Researcher: The target is an Arc-like DNA binding domain-containing protein from Chloroflexota, and the binder is a nanobody.

Target: MALQTVTLRLPDLIYRQIERSARRMRRSVEDELVVVVSSALPTLEDLPADIVDDLAQLAYLTDAELWQAARSALSRRDSERMQALLLKRQCEELSTAEEREAKRLAYRSDRTMLVRAQAAVLLKDRGHDISSLRPTLAAA

Starting nanobody: EVQLVESGGGLVQTGDSLRLSCAASGSLFGINDMAWFRQAPGKQRELVARVDDDGITDYADFAKVRFTISRDTAKQTVYLQMSSLRPEDTAVYYCAVDRFNYDYWGQGTQVTVSS

In silico complex, binder last:
């Protein structure tokens, strides 16, 4: 069975994100990829080495480890802090330090999301039923 | 699997310093938080300090002044520098790591501070 990495030079996680966005935007995956990459915020264009390393290393995990990764999330502490900052911003201005904290937490959230999504894709490629992991975009 | 090896505990006197270390081995990918907990006889295990993979630290109130957590991310080794030790710091100190939101614990190392 051929892996999808051969047809695209992107990890499967990024491919699935683009696929969902392309459907929402009513254009091809290829066109959406170009749009997202070209107009993406610095996080996509400037993927840090640690995120690149994370995505590359997922392929070497056992199925059990991939299930752990696919179910991982931002820590409860970071998630609650990020939610608190976002709610505060709706009512007040954040301090400069709070804005930096919110950006750091958003980065950590994005990193976790990418790891989680790629782990799910790898599990699917290995023949697992991943329906328990992805309820929203596959609802159609 | 992550395996944790703790060292540095022992018997010391009030006012002494100790440095605990804990090395993670095995599968290191996915380790996020590394932490020290302690459990004194008859008490519940309590957080001493934690450090995430960005180097952000969090300390229990009793540890903020006297203890310093640090981490060598390349080796996934975490250290606890304890200064000005008091008899109430006597406890078993446990290393803990969070990997993909699953907690892994070391066997603990005894720290005993005599008067």
């Amino acid at each position: 069975m051929a892996l999808q990495t051969v047809t695209l030079r992107l990890p499967d996680l990024i491919y699935r994100q683009i696929e969902r966005s392309a459907r929402r935007m009513r254009r091809s995956v290829e066109d959406e990829l170009v749009v997202v990459v070209s107009s993406a915020l610095p996080t996509l264009e400037d993927l840090p080495a640690d995120i690149v390393d994370d995505l590359a290393q997922l392929a070497y995990l056992t199925d059990a480890e991939l299930w752990q990764a696919a179910r991982s999330a931002l820590s409860r502490r970071d998630s609650e802090r990020m939610q608190a900052l976002l709610l505060k911003r709706q009512c007040e201005e954040l301090s400069t330090a709070e804005e930096r904290e919110a950006k750091r937490l958003a980065y950590r959230s994005d990193r976790t999301m990418l790891v989680r999504a790629q782990a799910a894709v790898l599990l699917k490629d290995r023949g697992h039923d991943i329906s328990s992991l992805r309820p929203t975009l596959a609802a159609a | 699997e992550v395996q944790l090896v703790e060292s540095g505990g022992g018997l010391v006197q009030t006012g002494d310093s100790l440095r605990l270390s804990c090395a993670a081995s095995g599968s290191l990918f996915g380790i996020n938080d590394m932490a020290w907990f302690r459990q004194a006889p008859g008490k519940q295990r309590e957080l001493v300090a934690r450090v995430d993979d960005d180097g952000i630290t969090d300390y229990a109130d009793f540890a903020k002044v006297r203890f310093t957590i640090s981490r060598d991310t390349a080796k996934q080794t975490v250290y606890l520098q304890m200064s000005s030790l008091r008899p109430e710091d006597t406890a078993v100190y446990y290393c803990a790591v969070d990997r993909f939101n699953y907690d892994y614990w070391g066997q603990g190392t005894q720290v005993t501070v005599s008067s």

How does it sit?

Modeller: All structures and outcomes here are computed, not measured. Numbering is sequential along each chain, not by an antibody scheme.

The site is mostly helical. In CDR1, Phe29 rests against the target's Asp54, Gln57, Leu58 and Leu61. In CDR2, the binder's Asp52, Asp53 and Asp54 form salt bridges with a target cluster of Arg104, Arg108 and Arg111. In CDR3, Arg99 pairs with target Glu65, while Phe100 lies across target Leu61, Gln68, Ala69 and Ser72.

Researcher: What does Y104E, in CDR3, do?

Modeller: It is predicted to bind far worse. The binder's Tyr104 only grazes target Gln68, yet glutamate leaves no reliable pose. So light a contact doesn't explain the loss.

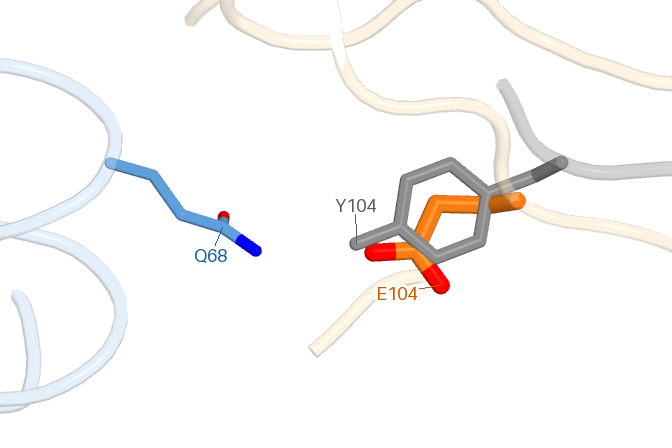
Y104E beside target Gln68, with the old side chain gray, the new one orange and target residues blue. The close-ups each come from a single predicted structure, whose polar contacts are dashed; the text counts only contacts that most of the models share.

Researcher: And D53W, in CDR2?

Modeller: The predicted effect is strongly negative. Asp53 bridges target Arg108 and Arg111, and with tryptophan the complex cannot be placed confidently. A bulky, uncharged ring probably makes a poor partner there.

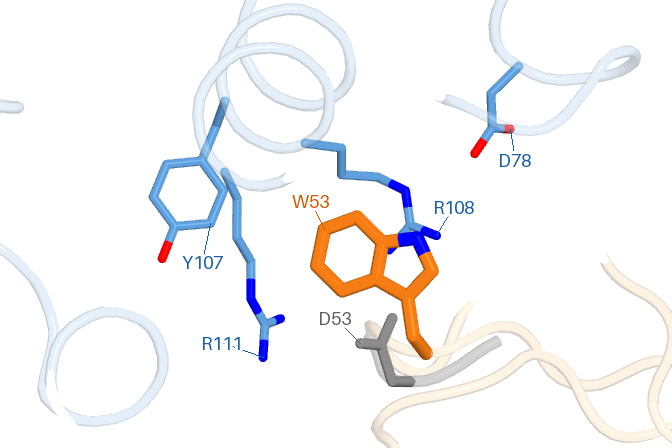
D53W laid onto the earlier pose, near target Asp78, Tyr107, Arg108 and Arg111.

Researcher: What about Y104H?

Modeller: It comes out far behind in the prediction, with no dependable pose. Histidine keeps a ring where tyrosine brushed target Gln68, so aromatic character alone seems insufficient.

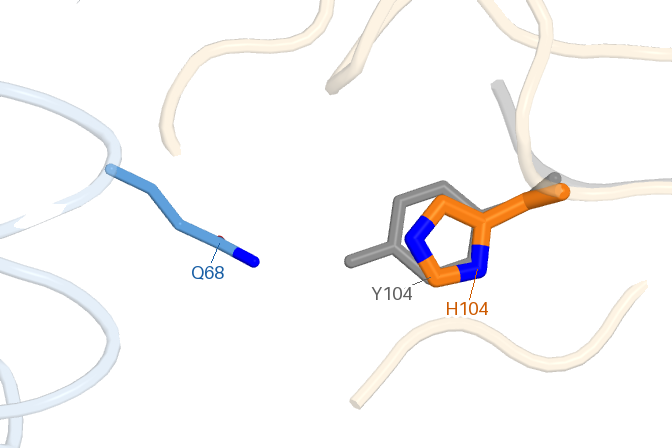
Y104H overlaid on the earlier pose, beside target Gln68.

Researcher: How does D52L fare?

Modeller: It is predicted to bind much worse, and its placement is uncertain. The binder's Asp52 sits near the like-charged target Asp78 but bridges target Arg104 and Arg108. Leucine removes both repulsion and attraction, and the attraction apparently matters more.

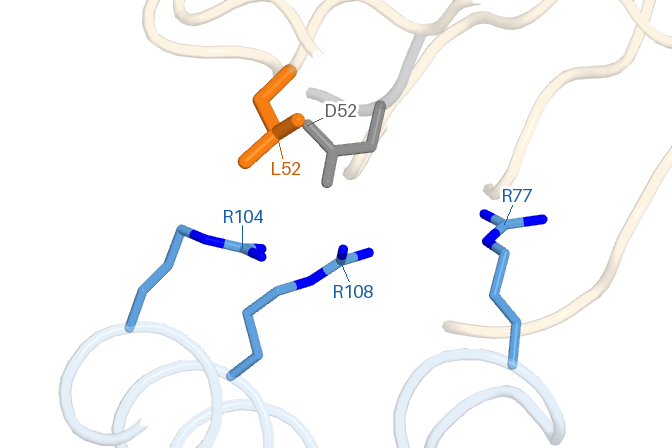
D52L among target Arg77, Arg104 and Arg108.

Researcher: What happens with L28I/D33E/Y102Q?

Modeller: The predicted effect is positive, and this becomes the working design. In CDR1, Glu33 forms a salt bridge with target Arg77, where the shorter aspartate had no steady partner. Position 28 stays off the target, and Gln102 in CDR3 rests on target Gln68 as tyrosine did. The binder's Asn32 loses its hydrogen bond to target Arg108. The new bridge may help, but no single change can be credited.

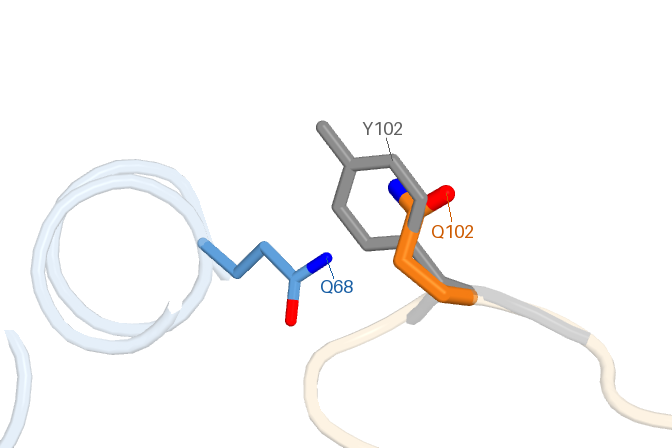
Y102Q against target Gln68.

Researcher: And Y104F on that design?

Modeller: It comes out behind in the prediction. Removing the hydroxyl ends the faint contact with target Gln68. Tyrosine beats every replacement so far, perhaps partly by supporting the binder's own loop.

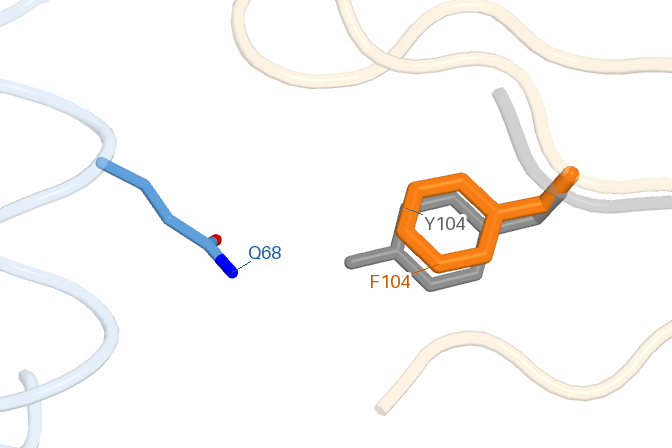
Y104F near target Gln68.

Researcher: What does D53N/D58E/F100P give?

Modeller: A large negative predicted effect, with no trustworthy pose. Asn53 lacks the charge that paired with target Arg108 and Arg111. Proline removes the ring covering target Leu61, Gln68, Ala69 and Ser72, and constrains the CDR3 backbone. Glu58 lengthens a CDR2 residue that only skimmed target Arg77. The blame can't be divided among them.

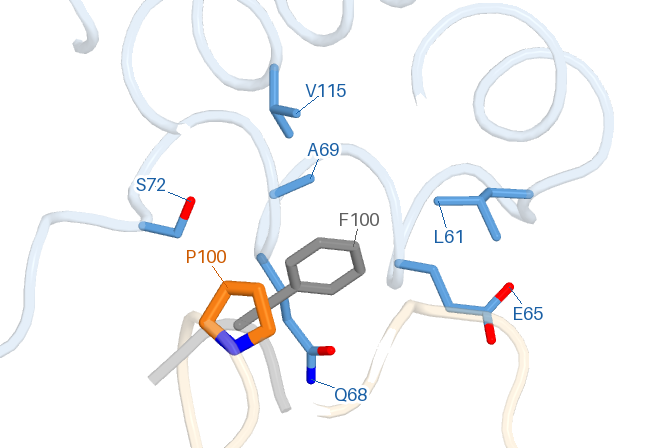
F100P laid onto the earlier pose, with target Leu61, Glu65, Gln68, Ala69, Ser72 and Val115.

Researcher: What about R99W?

Modeller: It is predicted to bind worse. Tryptophan lies against target Glu65 and Gln68, with a backbone hydrogen bond to the latter, but gives up arginine's salt bridge to Glu65. The binder's Phe100 trades target Leu61 for Val115, and its Ile56 leaves target Arg104. The new contacts apparently don't repay those losses.

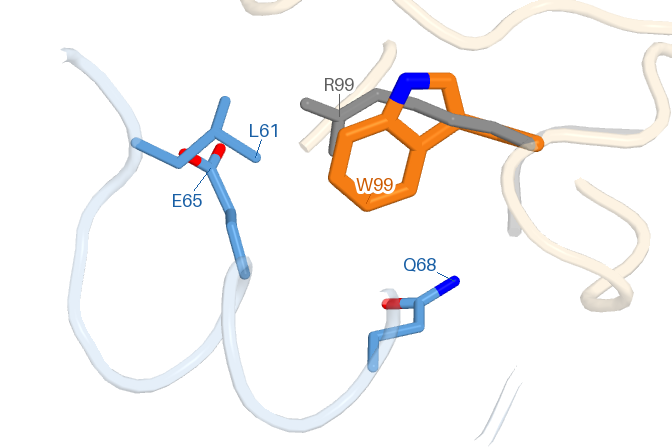
R99W beside target Leu61, Glu65 and Gln68.

Researcher: And F29S?

Modeller: In the prediction it comes out far behind, without a credible pose. Serine is probably too small and polar to replace the ring covering target Asp54, Gln57, Leu58 and Leu61.

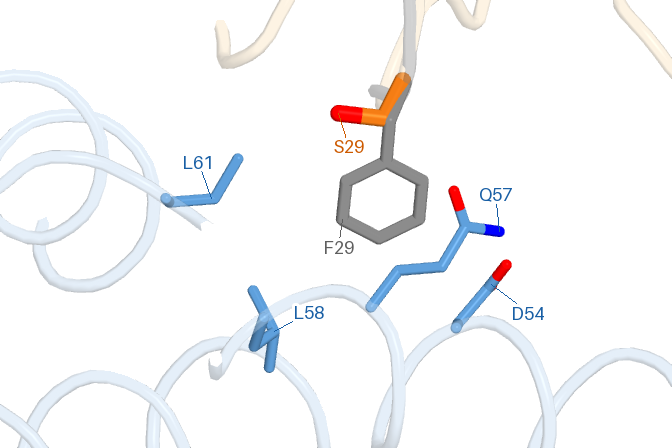
F29S overlaid on the earlier pose, facing target Asp54, Gln57, Leu58 and Leu61.

Researcher: How does Q102S do?

Modeller: The predicted effect is negative. Serine hardly reaches target Gln68, which both glutamine and tyrosine lean on, and the binder's Phe100 loses target Ser72. This position seems to need some length.

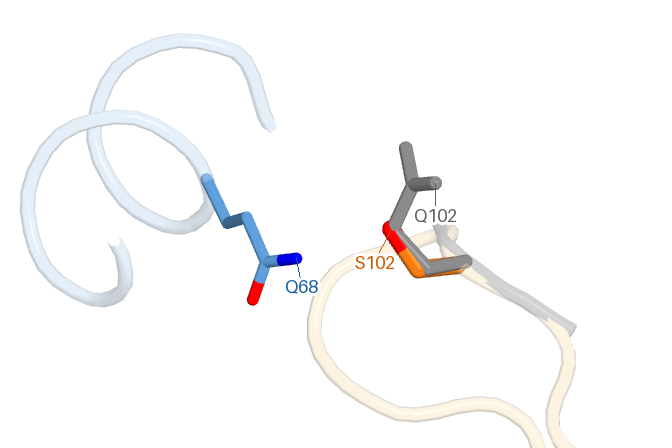
Q102S next to target Gln68.

Researcher: What about D53E?

Modeller: That is predicted to bind worse, despite the unchanged charge. Glutamate keeps the bridge to target Arg111 but loses Arg108, and the binder's Asn101 slips off target Ser72. Aspartate's shorter reach appears to fit the arginine pair better.

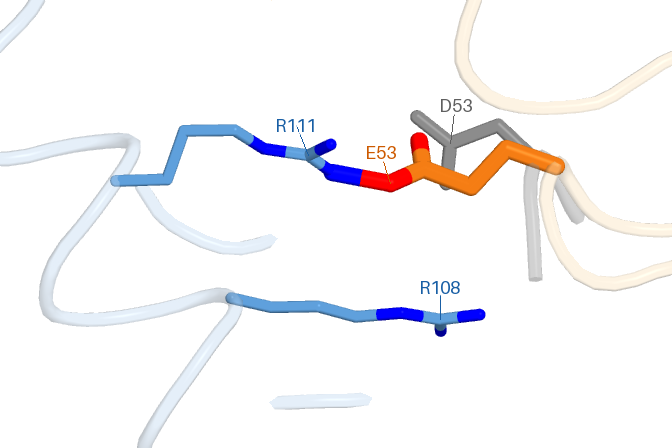
D53E with target Arg108 and Arg111.

Researcher: And E33D/D52E/D54S?

Modeller: This round comes out far behind in the prediction. The binder's residue 33 switches from target Arg77 to Arg108. In the working design, its Asp52 merely sits near target Asp78, whereas Glu52 stays near it and bridges Arg77, Arg104 and Arg108. The binder's Ser54 loses the bridge to Arg108 and only brushes Arg104, while its Phe100 and Asn101 both leave target Ser72. Extra salt bridges evidently don't guarantee a better interface.

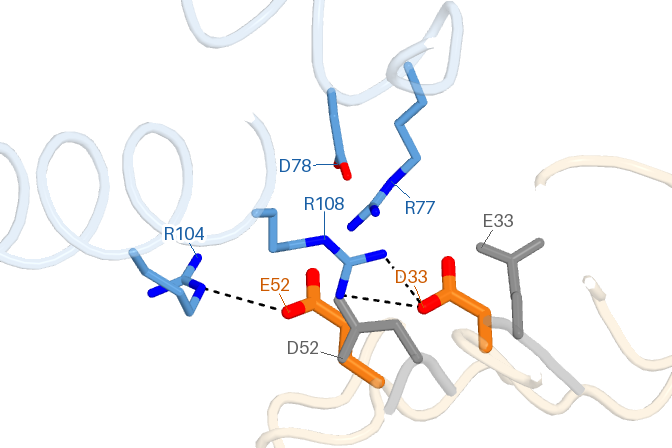
D52E and E33D among target Arg77, Asp78, Arg104 and Arg108.

Researcher: What does F29L/D54W/I56W do?

Modeller: The predicted effect is strongly negative. Leu29 touches the same target residues as phenylalanine. The binder's Trp54 lies on target Arg104 and Tyr107 but forfeits the Arg108 bridge, and its Trp56 adds target Glu101 to the Arg104 contact. The binder's Ser27 loses its hydrogen bond to target Glu65, and its Arg99 no longer nestles against that residue. Added bulk may shift the fit, though no change is isolated.

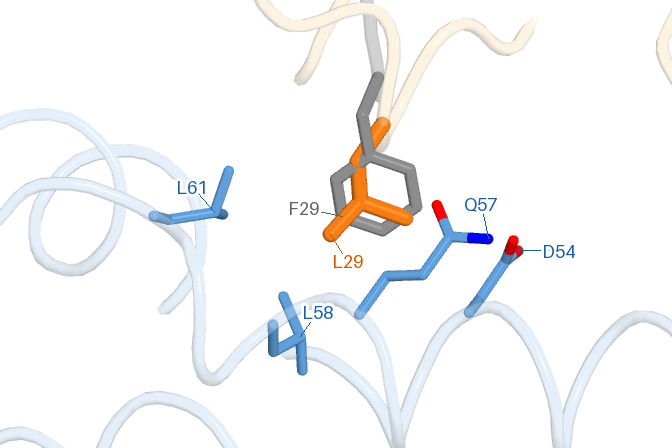
F29L against target Asp54, Gln57, Leu58 and Leu61.

Researcher: And G30F, in CDR1?

Modeller: It is predicted to bind better and becomes the working design. Glycine had no steady contact, whereas Phe30 covers target Asp54, Gln57, Leu58 and Leu61. It takes that patch over from the binder's Phe29, which keeps only Gln57. The ring may sit against the two leucines more comfortably from here.

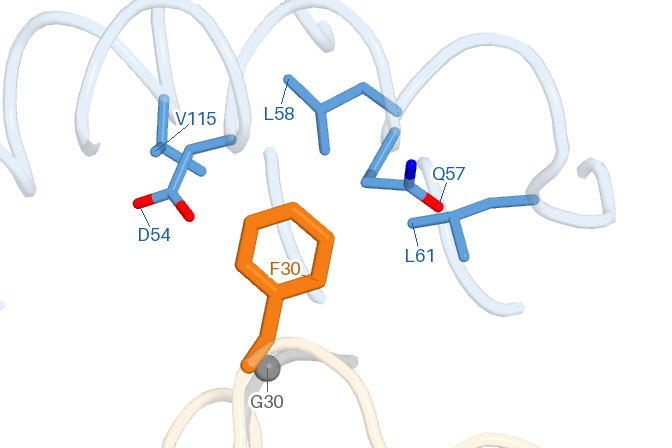
G30F with target Asp54, Gln57, Leu58, Leu61 and Val115.

Researcher: What about F29E/F30L/D53P?

Modeller: That comes out far behind in the prediction, with no convincing pose. Neither CDR1 ring remains, Glu29 adds negative charge near a patch containing target Asp54, and Pro53 cannot keep the salt bridge to target Arg108. Any of these could contribute.

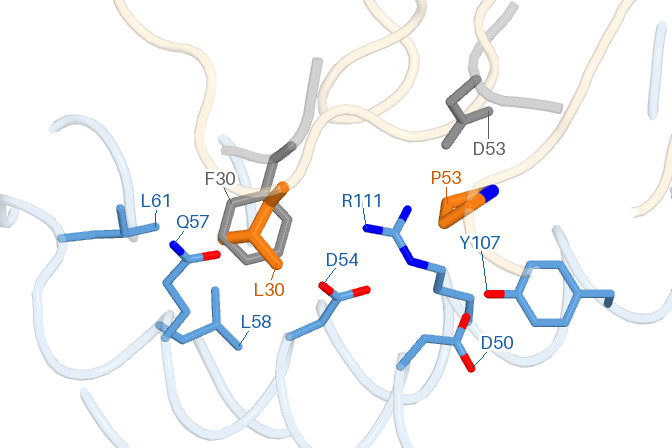
F30L and D53P with target Asp50, Asp54, Gln57, Leu58, Leu61, Tyr107 and Arg111.

Researcher: How does I28T fare?

Modeller: Its predicted effect is negative. Neither side chain touches the target steadily. The binder's Arg50 moves against the like-charged target Arg77, and its Asn101 leaves target Ser72. The cause is probably indirect, perhaps a shift in CDR1's shape.

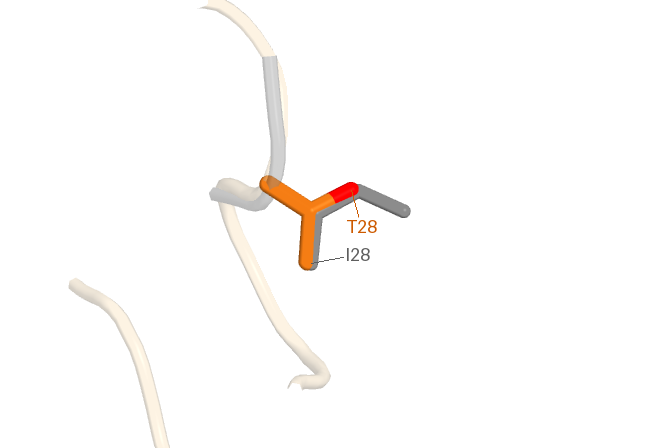
I28T, with no target residue close enough to draw.

Researcher: And F30T?

Modeller: It is predicted to bind worse. Threonine only skims target Asp54 and Arg111, giving up the ring's contacts with Gln57, Leu58 and Leu61. The binder's Ser27 also loses its hydrogen bond to target Glu65. This supports a large hydrophobic side chain at position 30.

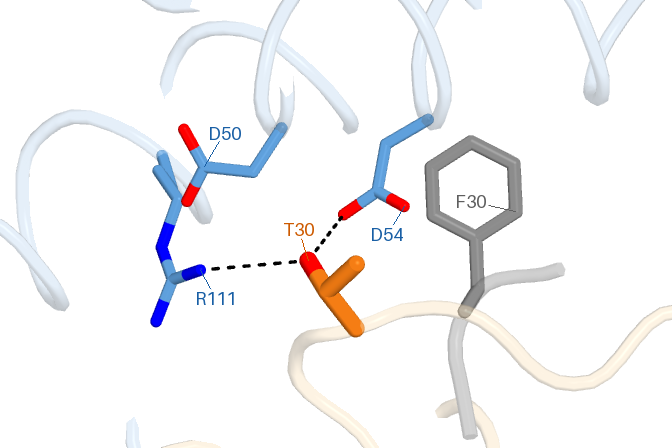
F30T with the old binder laid onto the new pose, near target Asp50, Asp54 and Arg111.

Researcher: What does F29T do?

Modeller: It comes out ahead in the prediction and is carried forward. Phe29 was resting only on target Gln57, and threonine lightly touches Gln57 and Leu61. The contacts don't explain the gain. Serine fared badly here before Phe30 was present, so a small residue may become acceptable once its neighbor covers the patch.

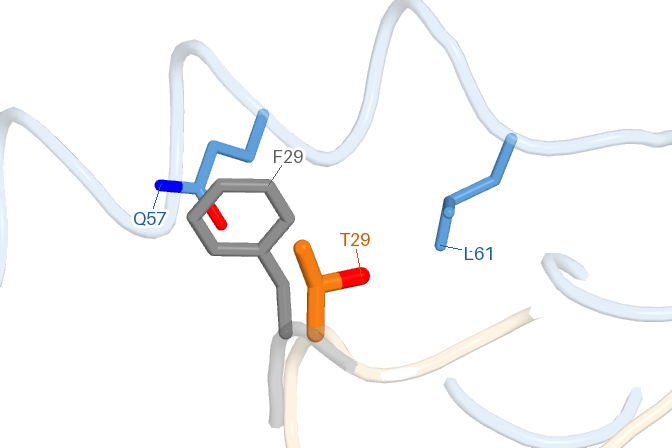
F29T near target Gln57 and Leu61.

Researcher: Which design is best overall?

Modeller: The one carrying L28I/F29T/G30F/D33E/Y102Q. It is predicted to bind far better than the start, with a moderately confident interface.

Final nanobody: EVQLVESGGGLVQTGDSLRLSCAASGSITFINEMAWFRQAPGKQRELVARVDDDGITDYADFAKVRFTISRDTAKQTVYLQMSSLRPEDTAVYYCAVDRFNQDYWGQGTQVTVSS

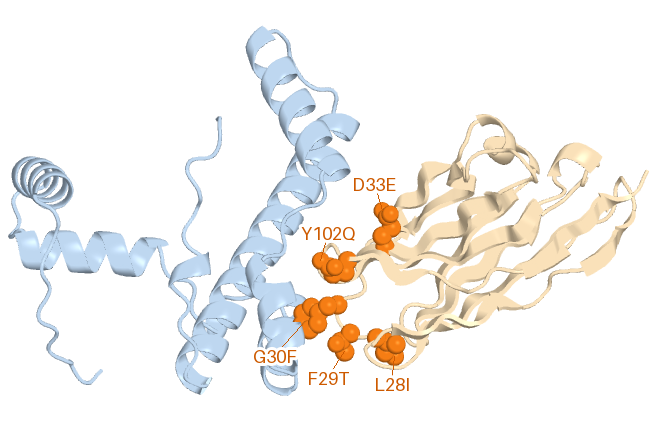
The final complex, target pale blue and binder pale orange, with side chains that differ from the start as orange spheres.

Researcher: What does this target want from a binder?

Modeller: The predictions favor a CDR1 ring over the target's Leu58 and Leu61, best supplied by Phe30, with threonine at 29 and isoleucine at 28 beside it. They favor aspartates at binder positions 52, 53 and 54, facing target Arg104, Arg108 and Arg111. In CDR3, they favor Arg99 paired with target Glu65, a side chain at 102 long enough to reach target Gln68, and tyrosine at 104. Phe100 also carries much of the interface, though it is never changed alone. The role of the binder's Glu33 is less certain, since its bridge to target Arg77 is absent from the final model.

They argue against leaving the leucine patch uncovered, replacing the CDR2 aspartates with hydrophobic or longer residues, and trading the Arg99 salt bridge for bulk. They also discourage treating binder positions 28 and 104 as free to vary just because they make little contact.